A nanobody against a DUF4326 domain-containing protein

Our target is a DUF4326 domain-containing protein, represented by this sequence: MNHPLVRNHKEEYDVYIGRPSRWGNPFSLKGMTRKESLACHKKWIDGLIEAPCGTKPPTRAEIRKALKGQRLGCYCRPKPCHGDYLAAIANEKRGLFA

Our binder is a nanobody, which starts as: QLQLVESGGGLVQPGGSLRLSCAASGFTSDDPMYAWVRQPHGKGLEYIATISDPWGKIWYSDSVKGRFTISRDNAKNTLYLQMNSLKPEDTAMYYCARLELYEGGEEREYKGQGTQVTVSS

Co-folded model of the target and the binder:
Amino acid sequence: MNHPLVRNHKEEYDVYIGRPSRWGNPFSLKGMTRKESLACHKKWIDGLIEAPCGTKPPTRAEIRKALKGQRLGCYCRPKPCHGDYLAAIANEKRGLFA
Amino acid sequence: QLQLVESGGGLVQPGGSLRLSCAASGFTSDDPMYAWVRQPHGKGLEYIATISDPWGKIWYSDSVKGRFTISRDNAKNTLYLQMNSLKPEDTAMYYCARLELYEGGEEREYKGQGTQVTVSS
């Protein structure tokens, strides 16, 4: 499912999220499928695996602070994009008590 | 032959300034996305600044915001990092990085060999 705030970089956007940025997916498609890369990215954001070259993931707090409400530009759209997970975290509706 | 070459590093006192350059050659994409990335000795990579061309969007990490300025000169295919108010914790190898897009949607990230910045009294 394509998050509506994730856009191709050729469209107008507020924050670029591809490599080589803080928000880039370090699990390149060289040697893996897009599905595998997106799964690894999600695990990396969640702190479950390490990235190549030791790059540390942005924290959920950093993602919310920088990306909430922002249109995110990537190279991937209309294909599935790591930006979908970032946008979901950044714009997550918290419960009444969160 | 695709190449990024950083220069302008050196030794500087705390509070000083340096300007880094990154010369790009052989790249053909029209709208490059550049970053400056640094690596302190024995530590991981830190993305510190990004510039994207079509919309002129610039991002800085909190560690450098207000002190460093990323810019570029597309006519010279050169990326710059102006570093002011340098601190000892800015000591690191500094790399420029760029993404290149290929047929079939393949993306390759290129990184130069780096230039050393050392901030010490």

The site on the target is mostly loops: His9 through Asp14, Tyr16, Arg19 through Trp23, Thr55 and Tyr75, with Lys65 contributed by a helix. Numbering runs sequentially along each chain and follows no antibody scheme.

All the structures and binding changes here are computed, and none is measured in the lab. Each design makes one edit to the binder and is compared with the best so far, which we call the parent sequence.

We begin with methionine 33 to valine. When this edit is modeled, the complex is stabilized. The starting nanobody cannot be placed reliably on the target, whereas this one settles with Val33, in its first binding loop, against target Tyr16. A short, branched side chain probably fits where a long one does not. We keep the valine.

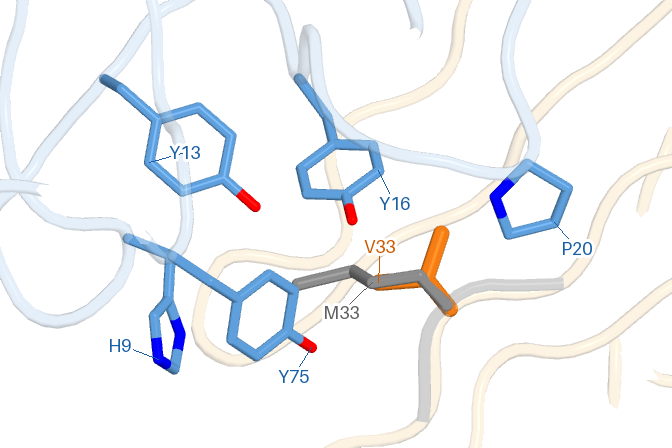
Methionine 33 to valine near target Tyr16 and Pro20, with the old side chain gray, the new one orange and target residues blue. The close-ups each come from a single predicted structure, whose polar contacts are dashed; some don't hold up in repeat predictions, and the text doesn't count them.

Next is proline 54 to lysine, in the second binding loop, and the predicted consequence is a gain. The proline grazes target His9 and Tyr13, and the lysine only grazes target Lys10, so the contacts do not explain it. Removing proline may let the loop relax. Lys54 joins the parent sequence.

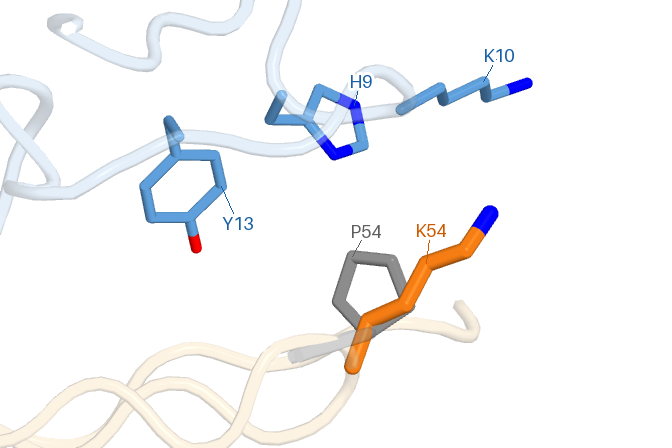
Proline 54 to lysine, beside target His9, Lys10 and Tyr13.

For threonine 50 to glutamate, the prediction is a large setback. The threonine rests against target Ser21, and with glutamate no dependable binding arrangement emerges. Burying a longer, charged side chain here is plausibly costly, so threonine stays.

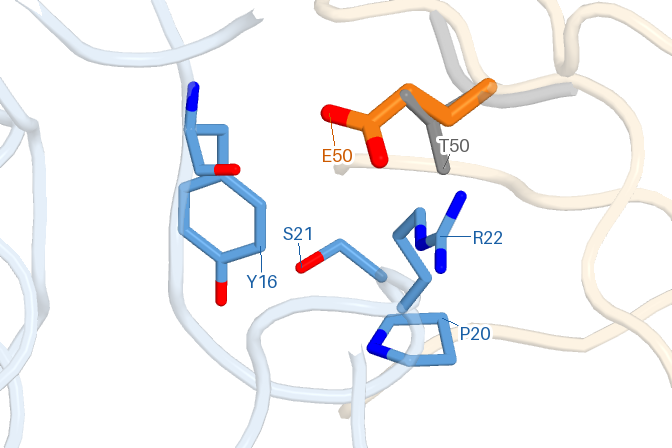
Threonine 50 to glutamate, with target Tyr16, Pro20, Ser21 and Arg22.

With glutamate 109 to lysine, in the third binding loop, the design is expected to rank far below the parent sequence. The glutamate forms a salt bridge with target Arg19. Lysine would put two positive charges together, which may be why the binder no longer docks convincingly.

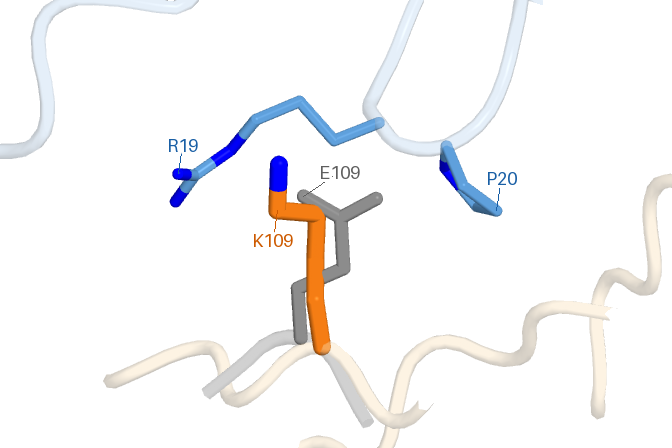
Glutamate 109 to lysine, near target Arg19 and Pro20.

When arginine 98 to valine is modeled, the complex is strongly destabilized. The arginine, at the base of the third loop, only brushes target Pro20, yet without it the binder's placement becomes uncertain. So light a contact cannot account for this; perhaps the arginine supports the loop's shape.

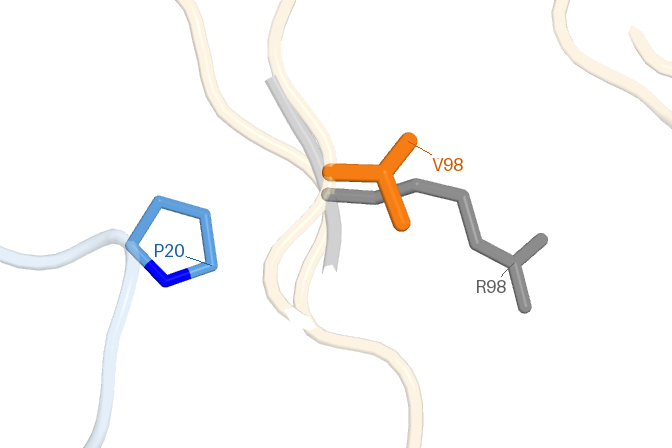
Arginine 98 to valine, overlaid on the parent's pose beside target Pro20.

Changing leucine 99 to tyrosine brings a loss in predicted binding. Both side chains lie against target Arg19 and Tyr75, but elsewhere binder Asp31 loses its hydrogen bond and packing with target His9. The larger ring may disturb the neighboring first loop.

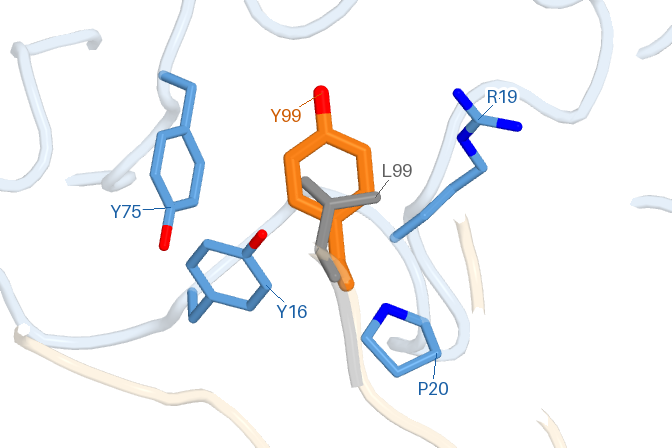
Leucine 99 to tyrosine, among target Tyr16, Arg19, Pro20 and Tyr75.

For tryptophan 55 to phenylalanine, the computed result is a setback. Both rings lie along target Lys10 through Tyr13, but only tryptophan hydrogen bonds to the backbone of target His9 and Glu11. Phenylalanine has no ring NH to donate, which probably matters. Binder Lys54 gains a hydrogen bond to the backbone of target Lys10, while binder Glu109 loses its salt bridge to target Arg19.

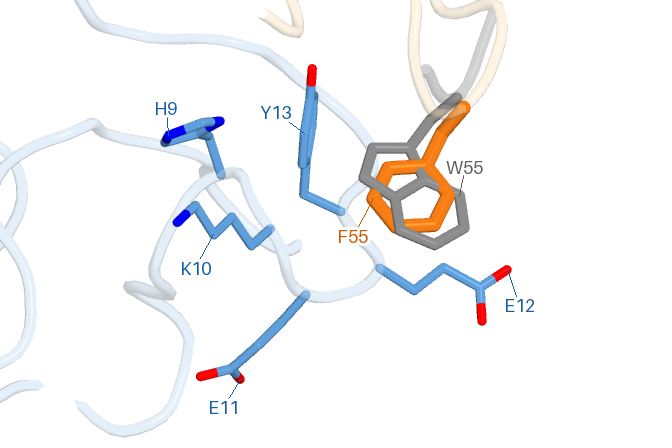
Tryptophan 55 to phenylalanine, along target His9 through Tyr13.

With valine 33 to tryptophan, predicted binding falls far below that of the parent sequence. Valine sits against target Tyr16, whereas the tryptophan design finds no clear position on the target. As with the original methionine, the side chain seems too big for the space.

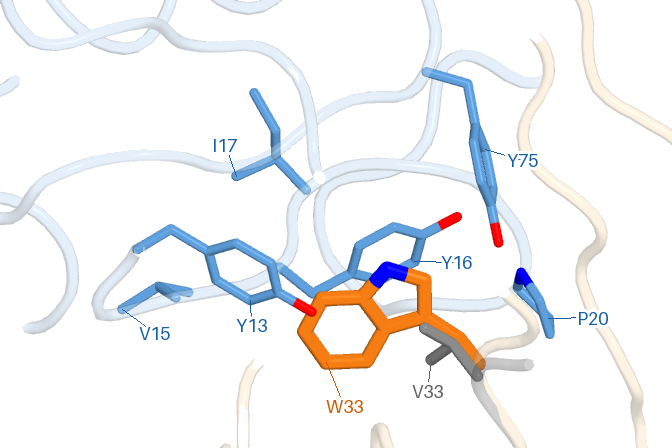
Valine 33 to tryptophan, overlaid on the parent's pose near target Tyr13, Tyr16, Pro20 and Tyr75.

When we model alanine 35 to isoleucine, the complex is much less stable. Alanine nestles against target Pro20, while isoleucine hardly meets it and the whole binder shifts. Binder Val33 now reaches that proline and binder Trp55 reaches target Tyr16 and Tyr75, but binder Asp31 loses its hold on target His9 and its backbone hydrogen bond with target Tyr75. New contacts, then, need not mean a better fit.

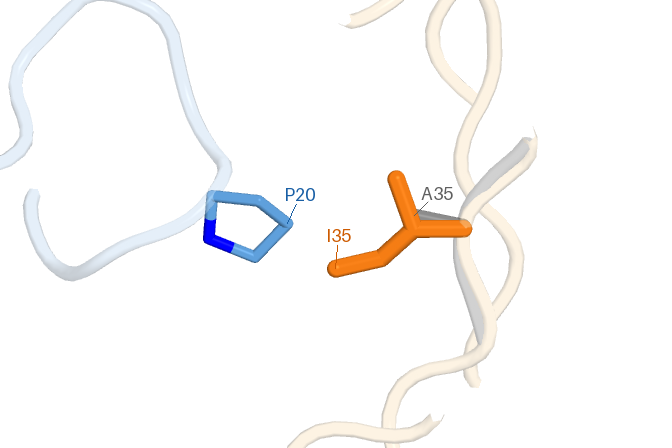
Alanine 35 to isoleucine beside target Pro20, with the parent overlaid on the new pose.

Taking glutamate 109 to phenylalanine gives a predicted loss. The ring lies against target Arg19 and Pro20, but the salt bridge is gone, and packing apparently does not make up for it.

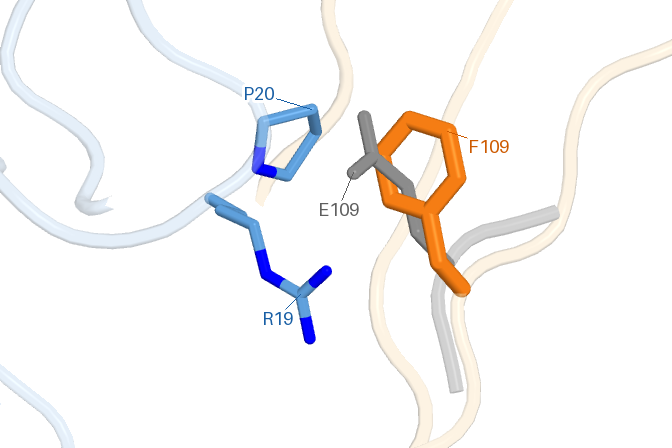
Glutamate 109 to phenylalanine, with target Arg19 and Pro20.

For glutamate 109 to aspartate, the prediction is an improvement. Aspartate keeps the salt bridge to target Arg19 and also packs against that residue. Being one carbon shorter, it may hold the same charge in a snugger position. We carry Asp109 forward with Val33 and Lys54.

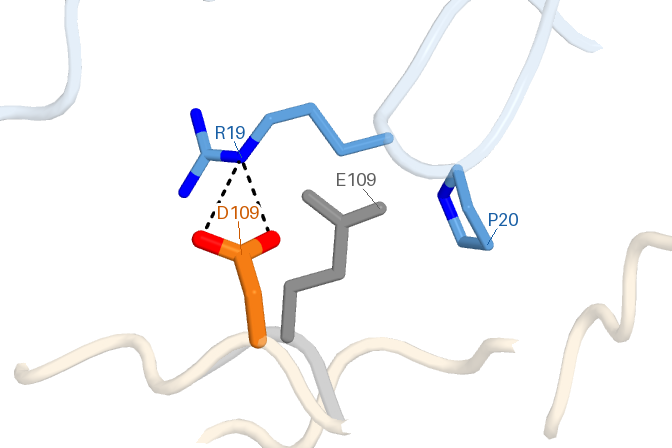
Glutamate 109 to aspartate, with target Arg19 and Pro20.

With tryptophan 55 to arginine, the design is expected to bind less well than the parent sequence. Tryptophan's backbone hydrogen bonds and its packing on target Glu11 through Tyr13 vanish, and the flexible arginine makes no lasting contact. Binder Val33 and Ser52 gain some packing, while binder Asp31 stops packing against target His9. Hydrogen bond donors without the broad ring seem insufficient here.

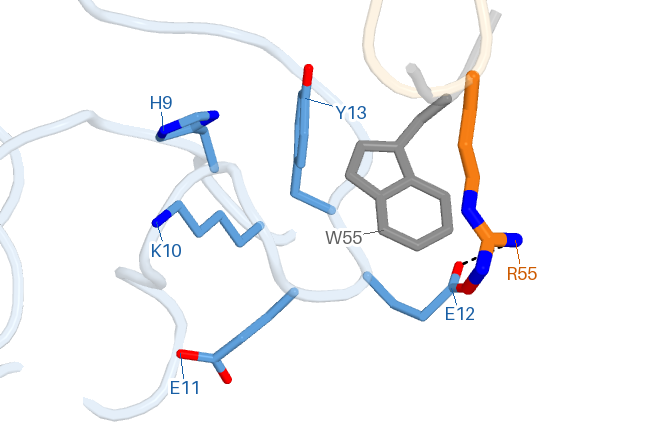
Tryptophan 55 to arginine, along target His9 through Tyr13.

When valine 33 to tyrosine is modeled, the complex is severely destabilized. Valine's fit against target Tyr16 gives way to an unresolved placement. Stacking two tyrosines might sound attractive, but methionine, tryptophan and tyrosine together suggest a size limit.

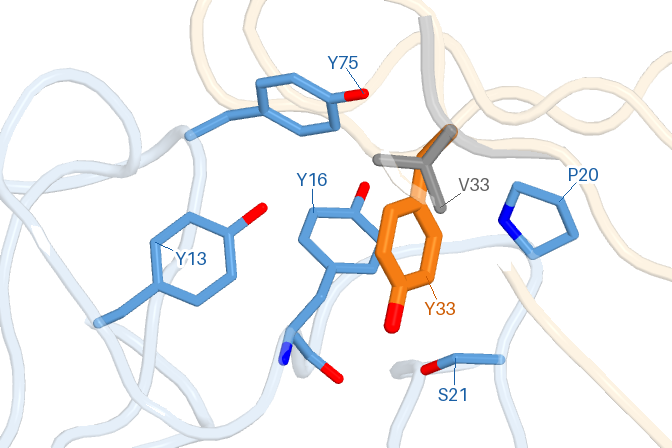
Valine 33 to tyrosine, overlaid on the parent's pose near target Tyr13, Tyr16, Pro20 and Tyr75.

The computed consequence of alanine 35 to methionine is a large loss. Where alanine lets the binder sit against target Pro20, methionine yields no trustworthy complex. A flexible side chain fares poorly just as branched isoleucine does, which points to a lack of room.

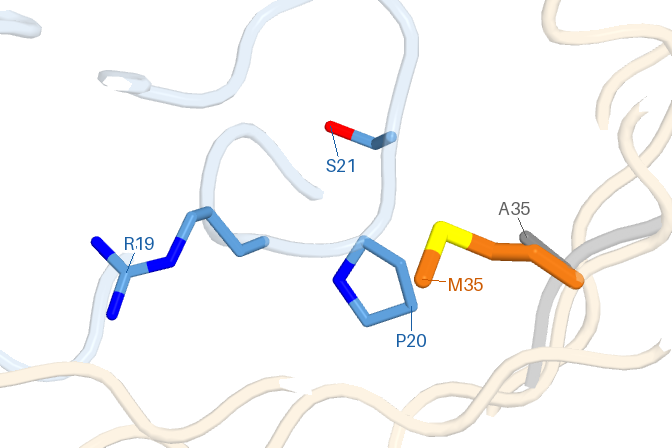
Alanine 35 to methionine, overlaid on the parent's pose by target Arg19, Pro20 and Ser21.

Aspartate 109 to proline comes out as a predicted setback. The salt bridge and packing with target Arg19 shrink to a glancing touch, again suggesting that this position benefits from a negative charge.

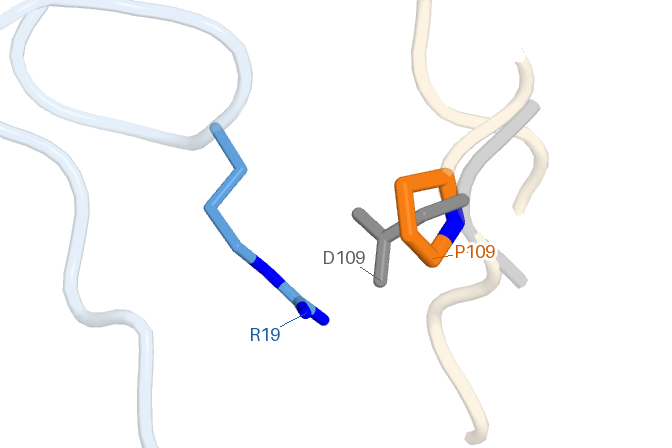
Aspartate 109 to proline, beside target Arg19.

With leucine 99 to glutamate, the design ranks below the parent sequence in predicted binding. Glutamate still lies against target Tyr75 and adds a hydrogen bond to it, but gives up leucine's packing on target Arg19. Binder Glu107 gains a backbone hydrogen bond with that arginine, while binder Asp31 loses packing on target His9. Leucine's nonpolar shape appears to be worth more than the new polar contacts.

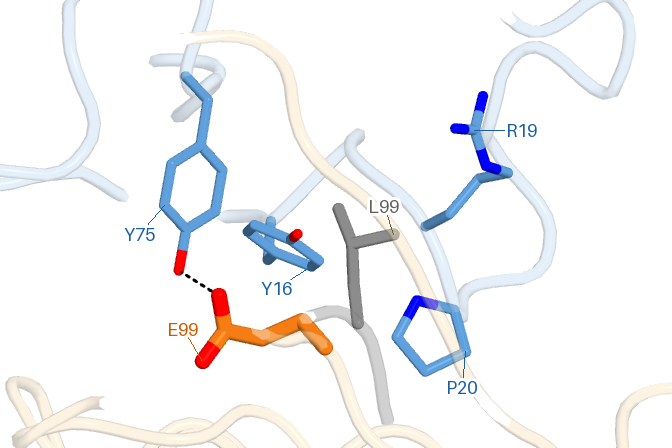
Leucine 99 to glutamate, among target Tyr16, Arg19, Pro20 and Tyr75.

The best design overall therefore carries Val33, Lys54 and Asp109. It is predicted to bind far better than the start, with moderate confidence in the modeled interface. Its sequence is: QLQLVESGGGLVQPGGSLRLSCAASGFTSDDPVYAWVRQPHGKGLEYIATISDKWGKIWYSDSVKGRFTISRDNAKNTLYLQMNSLKPEDTAMYYCARLELYEGGEERDYKGQGTQVTVSS

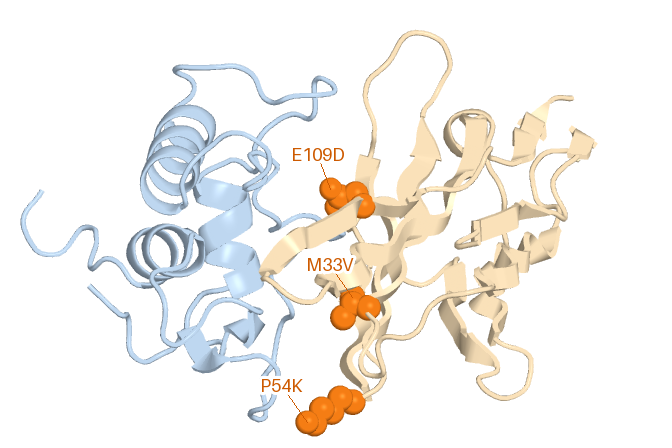
The whole final complex, with the target pale blue, the binder pale orange, and binder Val33, Lys54 and Asp109 as orange spheres.

So what does this target want from a binder? Against target Tyr16, Pro20 and Ser21, the predictions favor small side chains: valine at binder position 33, alanine at 35 and threonine at 50. Along target His9 through Tyr13, they favor tryptophan at 55, which offers both a broad ring and hydrogen bonding. At target Arg19, they favor an acid at 109, preferably aspartate, alongside the salt bridge from binder Glu107, with leucine at 99 spanning that arginine and target Tyr75. They also prefer lysine to proline at 54 and arginine to valine at 98, although neither makes much contact.

Other binder residues contribute but are untested here, including Asp31 on target His9, Tyr47 and Trp59 on target Arg22, and Asp62 paired with target Lys65. The predictions argue most strongly against bulk at binder positions 33 and 35, glutamate at 50, valine at 98 and a positive charge at 109. They also discourage an uncharged residue at 109, phenylalanine or arginine at 55, and tyrosine or glutamate at 99.